Biochemist: How does the starting nanobody sit on its target, a thioesterase family protein from Atopococcus tabaci?

Target: MTTTSTLTFTVKETETAQSVGSGGLPVLSTPHMIAYMEHTAWKAVENELDDVQTTVGTAVDIKHLTSTDVGKEVELTATLTASSEKTLTFHVEARADGRLIGEGTHQRAVITVDRFLESVK

Starting design: QVQLVESGGGLVQAGGSLRLSCAASGFTFSKSTMYWYRQAPGKEREWVAAIYRSGSLTEYADSVKGRFTISRDNAKNTVYLQMNSLKPEDTAVYYCYVDRYGDYWGQGTQVTVSA

In silico complex, binder last:
């Protein structure tokens, strides 16, 4: 059983390393490539969850392989590959112009929203 | 109020099969993630399987993958656990569980697997 989602993002100037403070160059930042990956994984399962549940990111282990300019389209694919008690593990890939620009694994915890928000107070 | 009632447990020889049922009431079953847990004598309760609202997404503990199948019938408000290739290590009380505005557990059903 395979759950997957593919979404496309266009790199914004506000998402560059220089803009987010993770580096000096005007190219897609590693943190924001990760944000695309998280968003895609989150959306891959959200319609299957209990209406009182969501997922929150708990781990990322990725490589950012190639720099990507502002204005380029990045295709994100998130595929559910493994699970344990309330933990979902995804393989995530980012591609621009058909070339792999980043990949790795991402874990998300399934949580009950009200209980989770109370626990962080 | 929320009620979960397990059934289908019993004594079975190793290599055998059992099908557990959990009848649910008192909440919107069709929108709820349902879980099976088990507790062997002297051990902590451990997660076995989960099934999400449509039944198309399921998850299993490594110790039961390939042997157990969780399923649901939303029209009957019932979740099932088909247990195949049973081992003595599967001996436990099996509990149905839902986490929806609180933690709700069934009373459990005993499964005993003899060598």
């Amino acid at each position: 059983m395979t759950t997957t989602s593919t979404l496309t993002f266009t790199v914004k100037e506000t998402e560059t390393a220089q803009s987010v403070g993770s580096g000096g160059l005007p190219v897609l930042s590693t943190p924001h490539m990760i944000a695309y990956m998280e968003h895609t994984a989150w959306k891959a399962v959200e319609n299957e969850l209990d209406d009182v549940q969501t997922t929150v990111g708990t781990a990322v282990d990725i490589k950012h392989l190639t720099s990507t300019d502002v204005g380029k389209e990045v295709e994100l694919t998130a595929t559910l590959t493994a699970s344990s008690e309330k933990t979902l593990t995804f393989h995530v890939e980012a591609r621009a112009d058909g070339r792999l620009i980043g990949e790795g694994t991402h874990q998300r915890a399934v949580i009950t929203v009200d209980r989770f928000l109370e626990s962080v107070k | 109020q929320v009620q979960l009632v397990e059934s289908g447990g019993g004594l079975v020889q190793a290599g055998g099969s059992l099908r557990l049922s959990c009848a649910a009431s008192g909440f919107t079953f069709s929108k709820s993630t349902m879980y099976w847990y088990r507790q062997a004598p002297g051990k902590e309760r451990e997660w076995v399987a989960a099934i999400y609202r449509s039944g198309s997404l399921t998850e299993y503990a490594d110790s039961v993958k390939g042997r157990f199948t969780i399923s649901r019938d939303n029209a009957k408000n019932t979740v099932y656990l088909q247990m195949n290739s049973l081992k003595p290590e599967d001996t436990a009380v099996y509990y149905c569980y839902v986490d929806r505005y609180g933690d709700y557990w069934g009373q459990g059903t005993q499964v005993t697997v003899s060598a």

Structural biologist: All structures and outcomes here are computed predictions, not measurements. Numbering runs sequentially along each chain. The binder's CDR2 lies against target Glu48 and Leu49, CDR1 meets target Asp50 and Gln53, and CDR3 forms salt bridges with target Asp50, Asp51, Lys86 and Arg115. Each variant is compared with its parent, the best design so far.

Biochemist: What does alanine in place of Leu57 do?

Structural biologist: This CDR2 leucine rests against target Glu48. The edit is predicted to be deleterious. No reliable pose emerges, though a methyl group may be too small to preserve the packing.

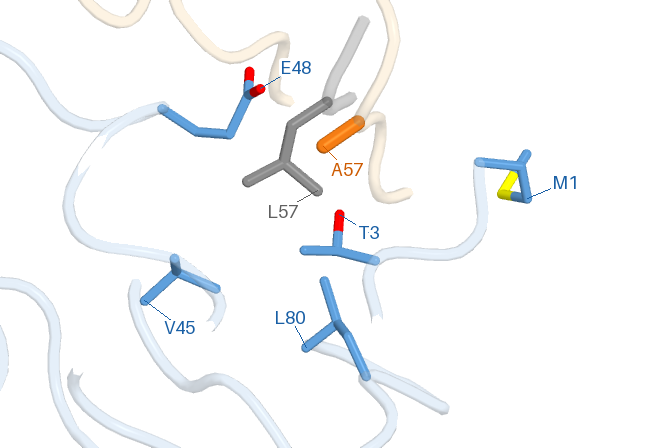
Alanine in place of Leu57 near target Val45, Glu48 and Leu80, with the old side chain gray, the new one orange and target residues blue. Throughout, dashed lines are the polar contacts of just the one model drawn; the discussion ignores those that don't recur across predictions.

Biochemist: And glutamine in place of Leu57, at that same contact?

Structural biologist: It is also inferior by the score. Its placement is uncertain, but length alone seems insufficient, and the position may prefer a nonpolar group.

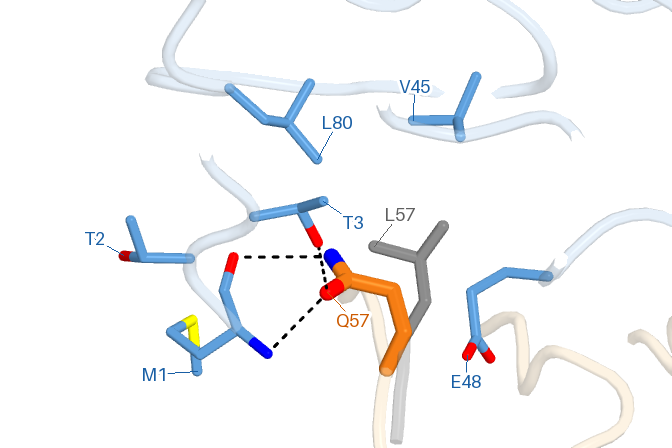
Glutamine in place of Leu57, near target Val45, Glu48 and Leu80.

Biochemist: What about phenylalanine in place of Tyr52 and asparagine in place of Arg100?

Structural biologist: Tyr52 in CDR2 lies on target Glu48, Leu49 and Val110. Arg100 in CDR3 pairs with target Asp50 and Asp51 and touches Val52. The variant is predicted to bind more weakly, with no dependable pose. Removing a positive charge beside two carboxylates could be responsible, as could losing the hydroxyl.

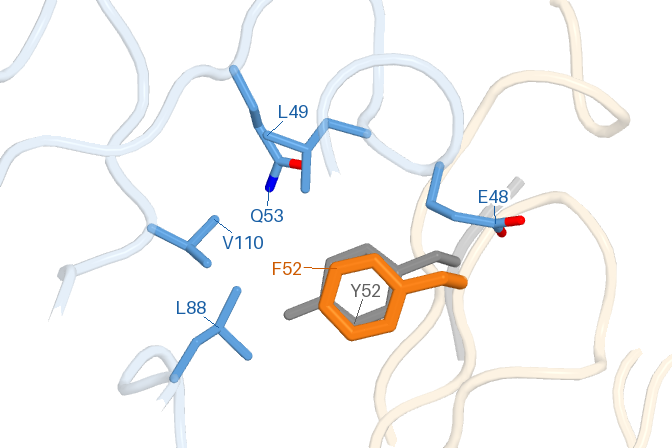
Phenylalanine in place of Tyr52, near target Glu48, Leu49 and Val110.

Biochemist: How does tyrosine in place of Asp99 fare?

Structural biologist: This CDR3 aspartate forms salt bridges with target Lys86 and Arg115 and a hydrogen bond with Thr112. The edit is predicted to be strongly beneficial, and the variant becomes the parent. Tyrosine packs against target Val52, Thr112, Asp114 and Arg115 and hydrogen bonds to Asp114. That broad contact probably outweighs the lost salt bridges and a lost bond from binder Tyr37 to target Glu85.

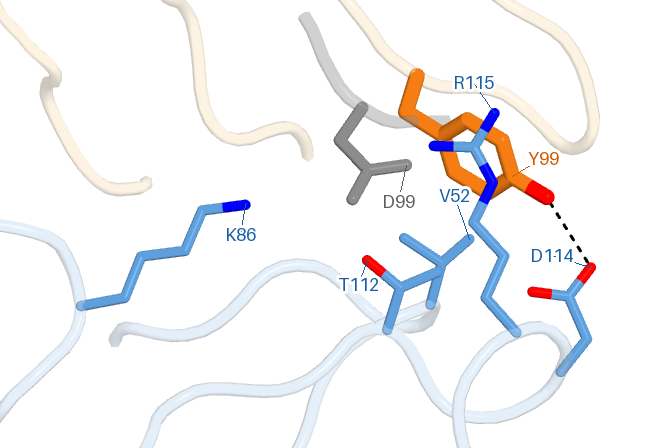
Tyrosine in place of Asp99, near target Val52, Thr112, Asp114 and Arg115.

Biochemist: What of lysine in place of Arg53 with isoleucine in place of Leu57?

Structural biologist: Arg53 in CDR2 contacts target Glu48 and Leu49, bonding backbone to backbone with Glu48. Leu57 only grazes target Glu48, Leu80 and Ser83 in this parent. The variant is superior by the score, so both edits carry forward. Lysine keeps arginine's contacts and adds hydrogen bonds to the target backbone at Asn47 and Leu49, while isoleucine settles against target Val45, Glu48 and Leu80. Its branching may suit that partly hydrophobic patch, but either edit could supply the gain.

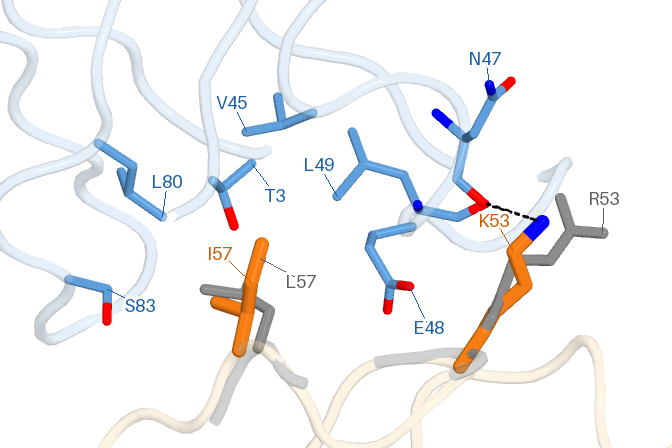
Lysine in place of Arg53 and isoleucine in place of Leu57, near target Val45, Asn47, Glu48 and Leu80.

Biochemist: And aspartate in place of Tyr99 with arginine in place of Tyr101?

Structural biologist: Both CDR3 tyrosines touch target Val52, and Tyr99 also covers target Thr112, Asp114 and Arg115. Predicted binding is much weaker. Aspartate bonds to target Thr112 and Arg115, while arginine retains target Val52 and pairs with Asp114. The new salt bridges apparently cannot replace the aromatic packing.

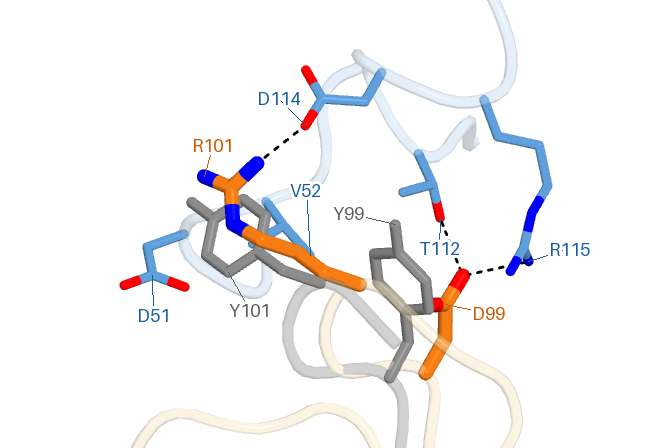
Aspartate in place of Tyr99 and arginine in place of Tyr101, near target Val52, Asp114 and Arg115.

Biochemist: In CDR1, what about lysine in place of Ser32, lysine in place of Thr33 and glycine in place of Tyr35?

Structural biologist: Ser32 brushes target Asp50, to which Thr33 bonds through its backbone. Thr33 and Tyr35 both hydrogen bond to target Gln53. The combination is predicted to be highly deleterious. Without a trustworthy pose, crowding by the lysines and loosening by glycine are only possibilities.

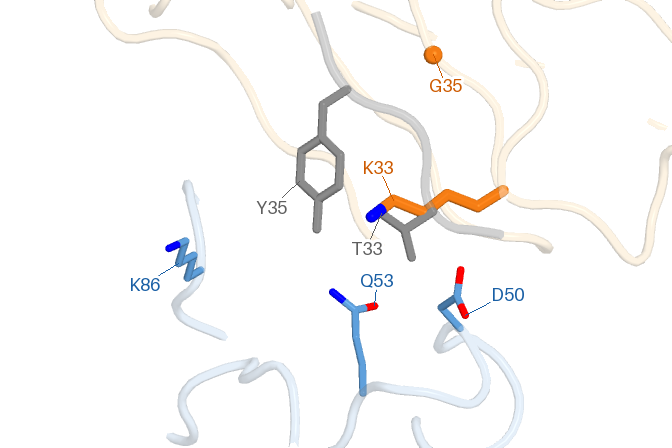
Lysine in place of Thr33 and glycine in place of Tyr35, near target Asp50, Gln53 and Lys86.

Biochemist: How about isoleucine in place of Thr33, phenylalanine in place of Tyr52 and isoleucine in place of Thr58?

Structural biologist: Thr33 bonds to target Asp50 and Gln53, Tyr52 covers target Glu48, Leu49 and Val110, and the Thr58 backbone bonds to target Ser83. By the score, this variant is far inferior. Positions 52 and 58 keep their contacts, but Ile33 loses threonine's hydrogen bonds. That suggests a cost at 33, although the edit is not isolated.

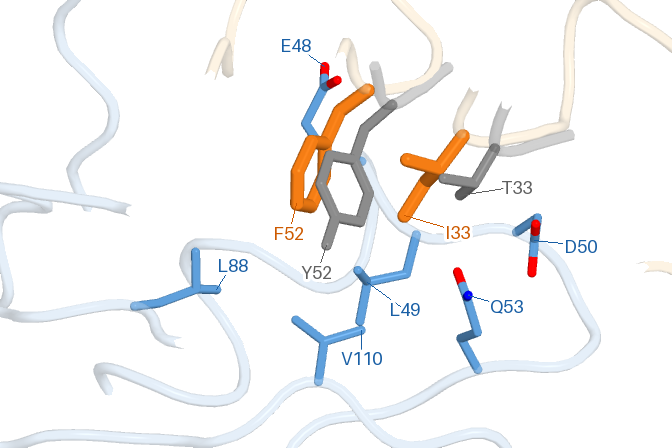
Phenylalanine in place of Tyr52 and isoleucine in place of Thr33, near target Leu49, Asp50, Gln53 and Val110.

Biochemist: What does aspartate in place of Tyr99 do alone?

Structural biologist: It removes the ring lying on target Val52, Thr112, Asp114 and Arg115, and is predicted to bind far more weakly. Aspartate bonds to target Thr112 and Arg115 but leaves the other two uncovered, and binder Ile57 loses target Leu80. This supports the inference that the patch rewards packing over charge pairing.

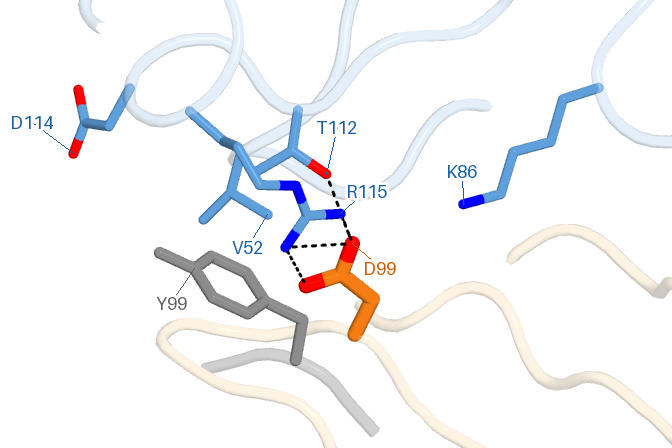
Aspartate in place of Tyr99, near target Val52, Thr112, Asp114 and Arg115.

Biochemist: And arginine in place of Ser56 with tyrosine in place of Arg100?

Structural biologist: Ser56 in CDR2 hydrogen bonds to target Glu48, and Arg100 bridges target Asp50 and Asp51. Together the edits are predicted to be strongly deleterious. Arg56 gains a salt bridge with target Glu48, but Tyr100 finds no lasting partner and its neighbors Tyr99 and Tyr101 lose some packing. Arg100 may help hold CDR3 on the acidic loop.

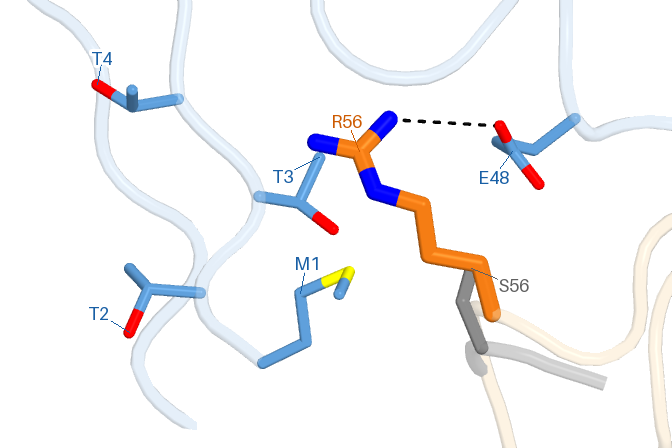
Arginine in place of Ser56, near target Met1, Thr3 and Glu48.

Biochemist: What happens with isoleucine in place of Tyr52 and phenylalanine in place of Tyr101?

Structural biologist: Tyr52 sits on target Glu48, Leu49 and Val110, and Tyr101 on target Val52. The variant is far inferior by the score and has no convincing pose. Isoleucine may be a poor substitute for a flat ring, but the two effects cannot be separated.

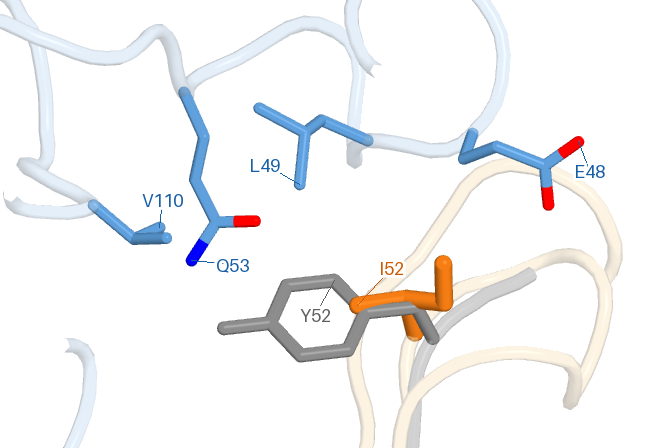
Isoleucine in place of Tyr52, near target Glu48, Leu49 and Val110.

Biochemist: What about isoleucine in place of Thr33, arginine in place of Lys53 and glutamate in place of Tyr101?

Structural biologist: Thr33 bonds to target Asp50 and Gln53, Lys53 to the target backbone from Asn47 to Leu49, and Tyr101 touches target Val52. Much weaker binding is predicted. The arrangement is unresolved, though losing threonine's hydroxyl or bringing glutamate toward an acidic loop could hurt.

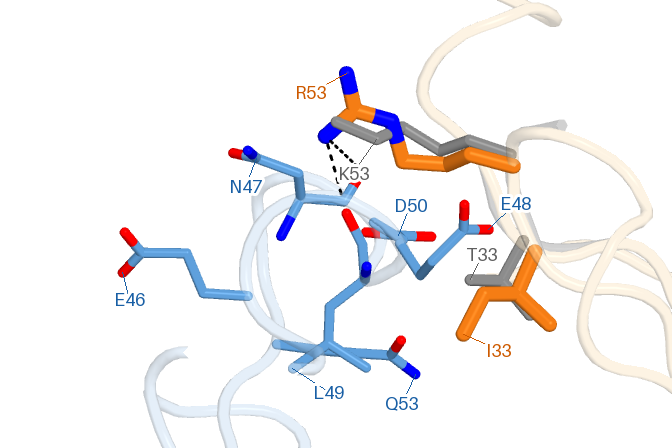
Arginine in place of Lys53 and isoleucine in place of Thr33, near target Asn47, Glu48, Asp50 and Gln53.

Biochemist: And asparagine in place of Ile57 with arginine in place of Tyr101?

Structural biologist: Ile57 meets target Val45, Glu48 and Leu80, and Tyr101 meets target Val52. This pair is predicted to be highly deleterious. No pose is secure, but both edits put polar groups beside hydrophobic target residues, a plausible cost.

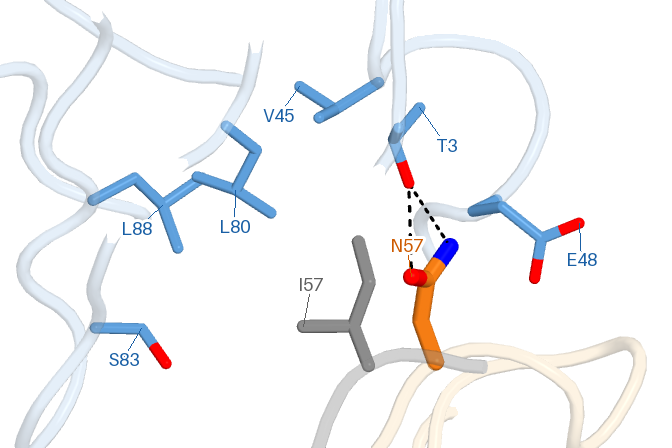
Asparagine in place of Ile57, near target Val45, Glu48 and Leu80.

Biochemist: What follows from asparagine in place of Tyr35, aspartate in place of Glu59 and glutamate in place of Asp103?

Structural biologist: Tyr35 bonds to target Gln53. Glu59 in CDR2 touches target Ser83 and Ser84 and bonds to the Lys86 backbone, while Asp103 in CDR3 pairs with target Arg115. The variant is predicted to bind more tightly and becomes the parent. Asn35 makes no stable contact, Glu103 keeps the salt bridge, and Asp59 hydrogen bonds to the target backbone at Ser84, Glu85 and Lys86. The shorter acid may let this loop approach more closely, since binder Tyr60 gains a backbone bond with target Glu85.

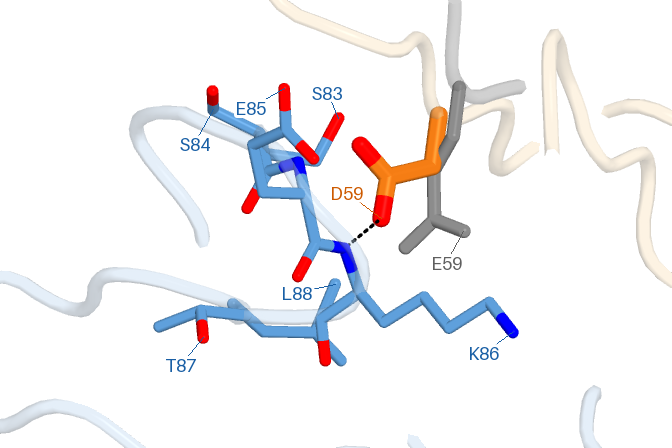
Aspartate in place of Glu59, near target Ser83, Ser84, Glu85 and Lys86.

Biochemist: How about phenylalanine in place of Tyr52 with glutamate in place of Asp59?

Structural biologist: Tyr52 covers target Glu48, Leu49 and Val110, and Asp59 holds the target backbone from Ser84 to Lys86. The result is far inferior by the score. Phenylalanine preserves the packing, but glutamate bonds only to target Lys86, which may explain the drop.

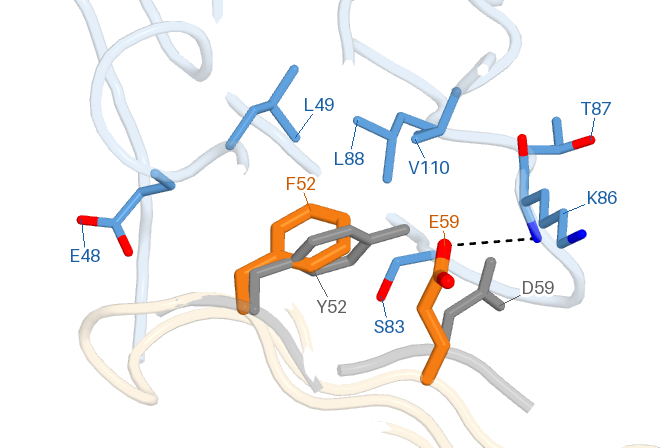
Glutamate in place of Asp59 and phenylalanine in place of Tyr52, near target Leu49, Ser83, Lys86 and Val110.

Biochemist: And those two edits plus aspartate in place of Tyr99?

Structural biologist: That also removes the ring on target Val52, Thr112, Asp114 and Arg115. The variant is predicted to bind much more weakly. Asp99 pairs with target Lys86 and Arg115, Phe52 trades target Val110 for Leu88, and Glu59 makes no backbone bonds. Losses at both 59 and 99 probably contribute.

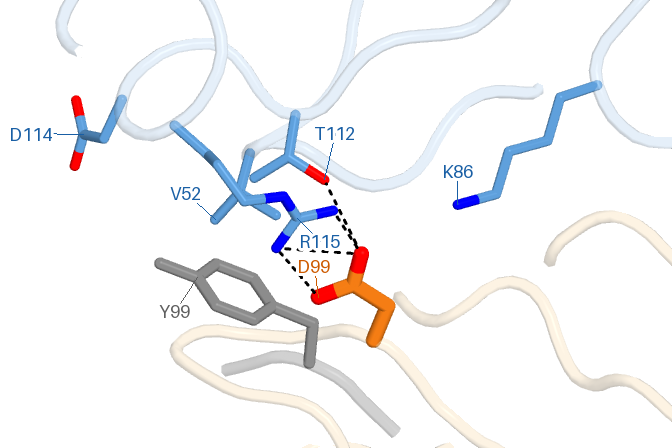
Aspartate in place of Tyr99, near target Lys86, Thr112 and Arg115.

Biochemist: What does glutamate in place of Asp59 do by itself?

Structural biologist: Aspartate bonds to the backbone of target Ser84, Glu85 and Lys86, and lengthening it is predicted to be strongly deleterious. Only the Lys86 bond survives, and binder Tyr60 loses its bond to target Glu85. The charge is unchanged, so the extra methylene probably spoils the fit.

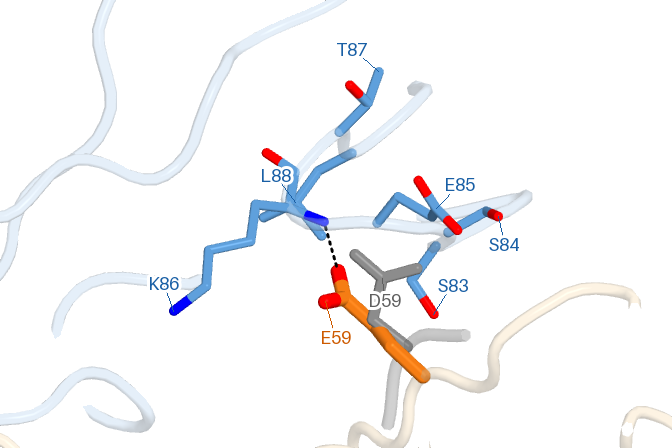
Glutamate in place of Asp59, near target Ser84, Glu85 and Lys86.

Biochemist: What about phenylalanine in place of Tyr52, isoleucine in place of Thr58 and glutamate in place of Asp59?

Structural biologist: Tyr52 rests on target Glu48, Leu49 and Val110, while Thr58 and Asp59 bond along target Ser83 to Lys86. By the score, the variant is far inferior. Contacts at 52 and 58 persist, but Glu59 bonds to the target backbone at Lys86 and Thr87, missing Ser84 and Glu85. Glutamate alone could account for the decline.

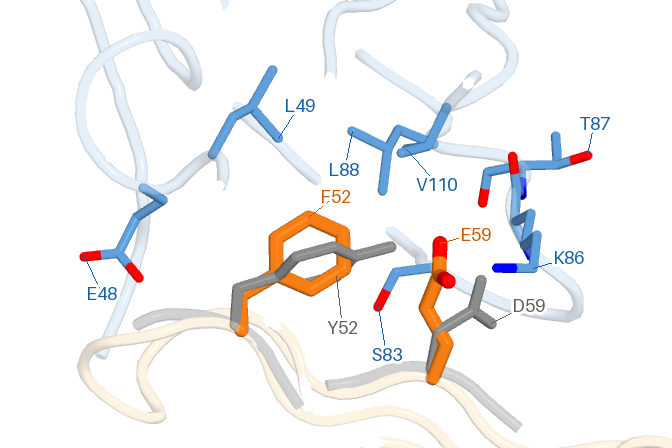
Glutamate in place of Asp59 and phenylalanine in place of Tyr52, near target Glu48, Lys86, Thr87 and Val110.

Biochemist: Which design is best overall?

Structural biologist: The one carrying Asn35, Lys53, Ile57, Asp59, Tyr99 and Glu103. It is far superior to the start by the score, and its interface is predicted with confidence.

Final design: QVQLVESGGGLVQAGGSLRLSCAASGFTFSKSTMNWYRQAPGKEREWVAAIYKSGSITDYADSVKGRFTISRDNAKNTVYLQMNSLKPEDTAVYYCYVYRYGEYWGQGTQVTVSA

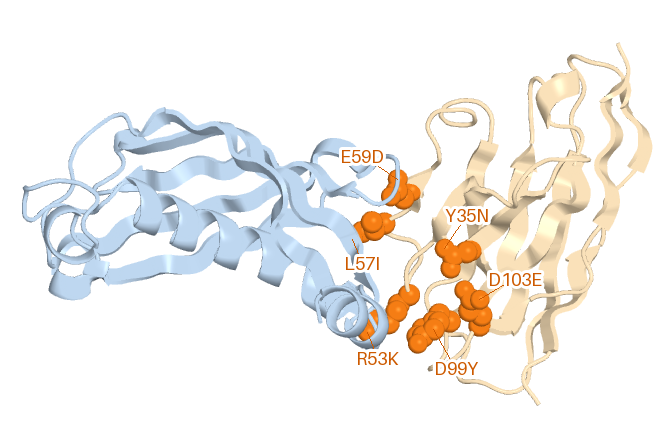
The final complex, with the target pale blue, the binder pale orange and side chains that differ from the start as orange spheres.

Biochemist: So what does this target want from a binder?

Structural biologist: The predictions most clearly favor tyrosine over aspartate at 99, against target Val52, Thr112, Asp114 and Arg115, and aspartate over glutamate at 59, against the target backbone from Ser84 to Lys86. They also favor a branched hydrophobic residue at 57, near target Val45 and Leu80, over small or polar ones.

Combined edits give less certain support to Thr33 for hydrogen bonding to target Gln53, Tyr52 and Lys53 around target Glu48 and Leu49, Arg100 for target Asp50 and Asp51, and Tyr101 on target Val52. Phenylalanine at 52 appears only in inferior variants, but never alone, and its contacts reveal no clear fault. Overall, the predictions argue against trading close packing for extra salt bridges, or lengthening an acid that already fits the target backbone.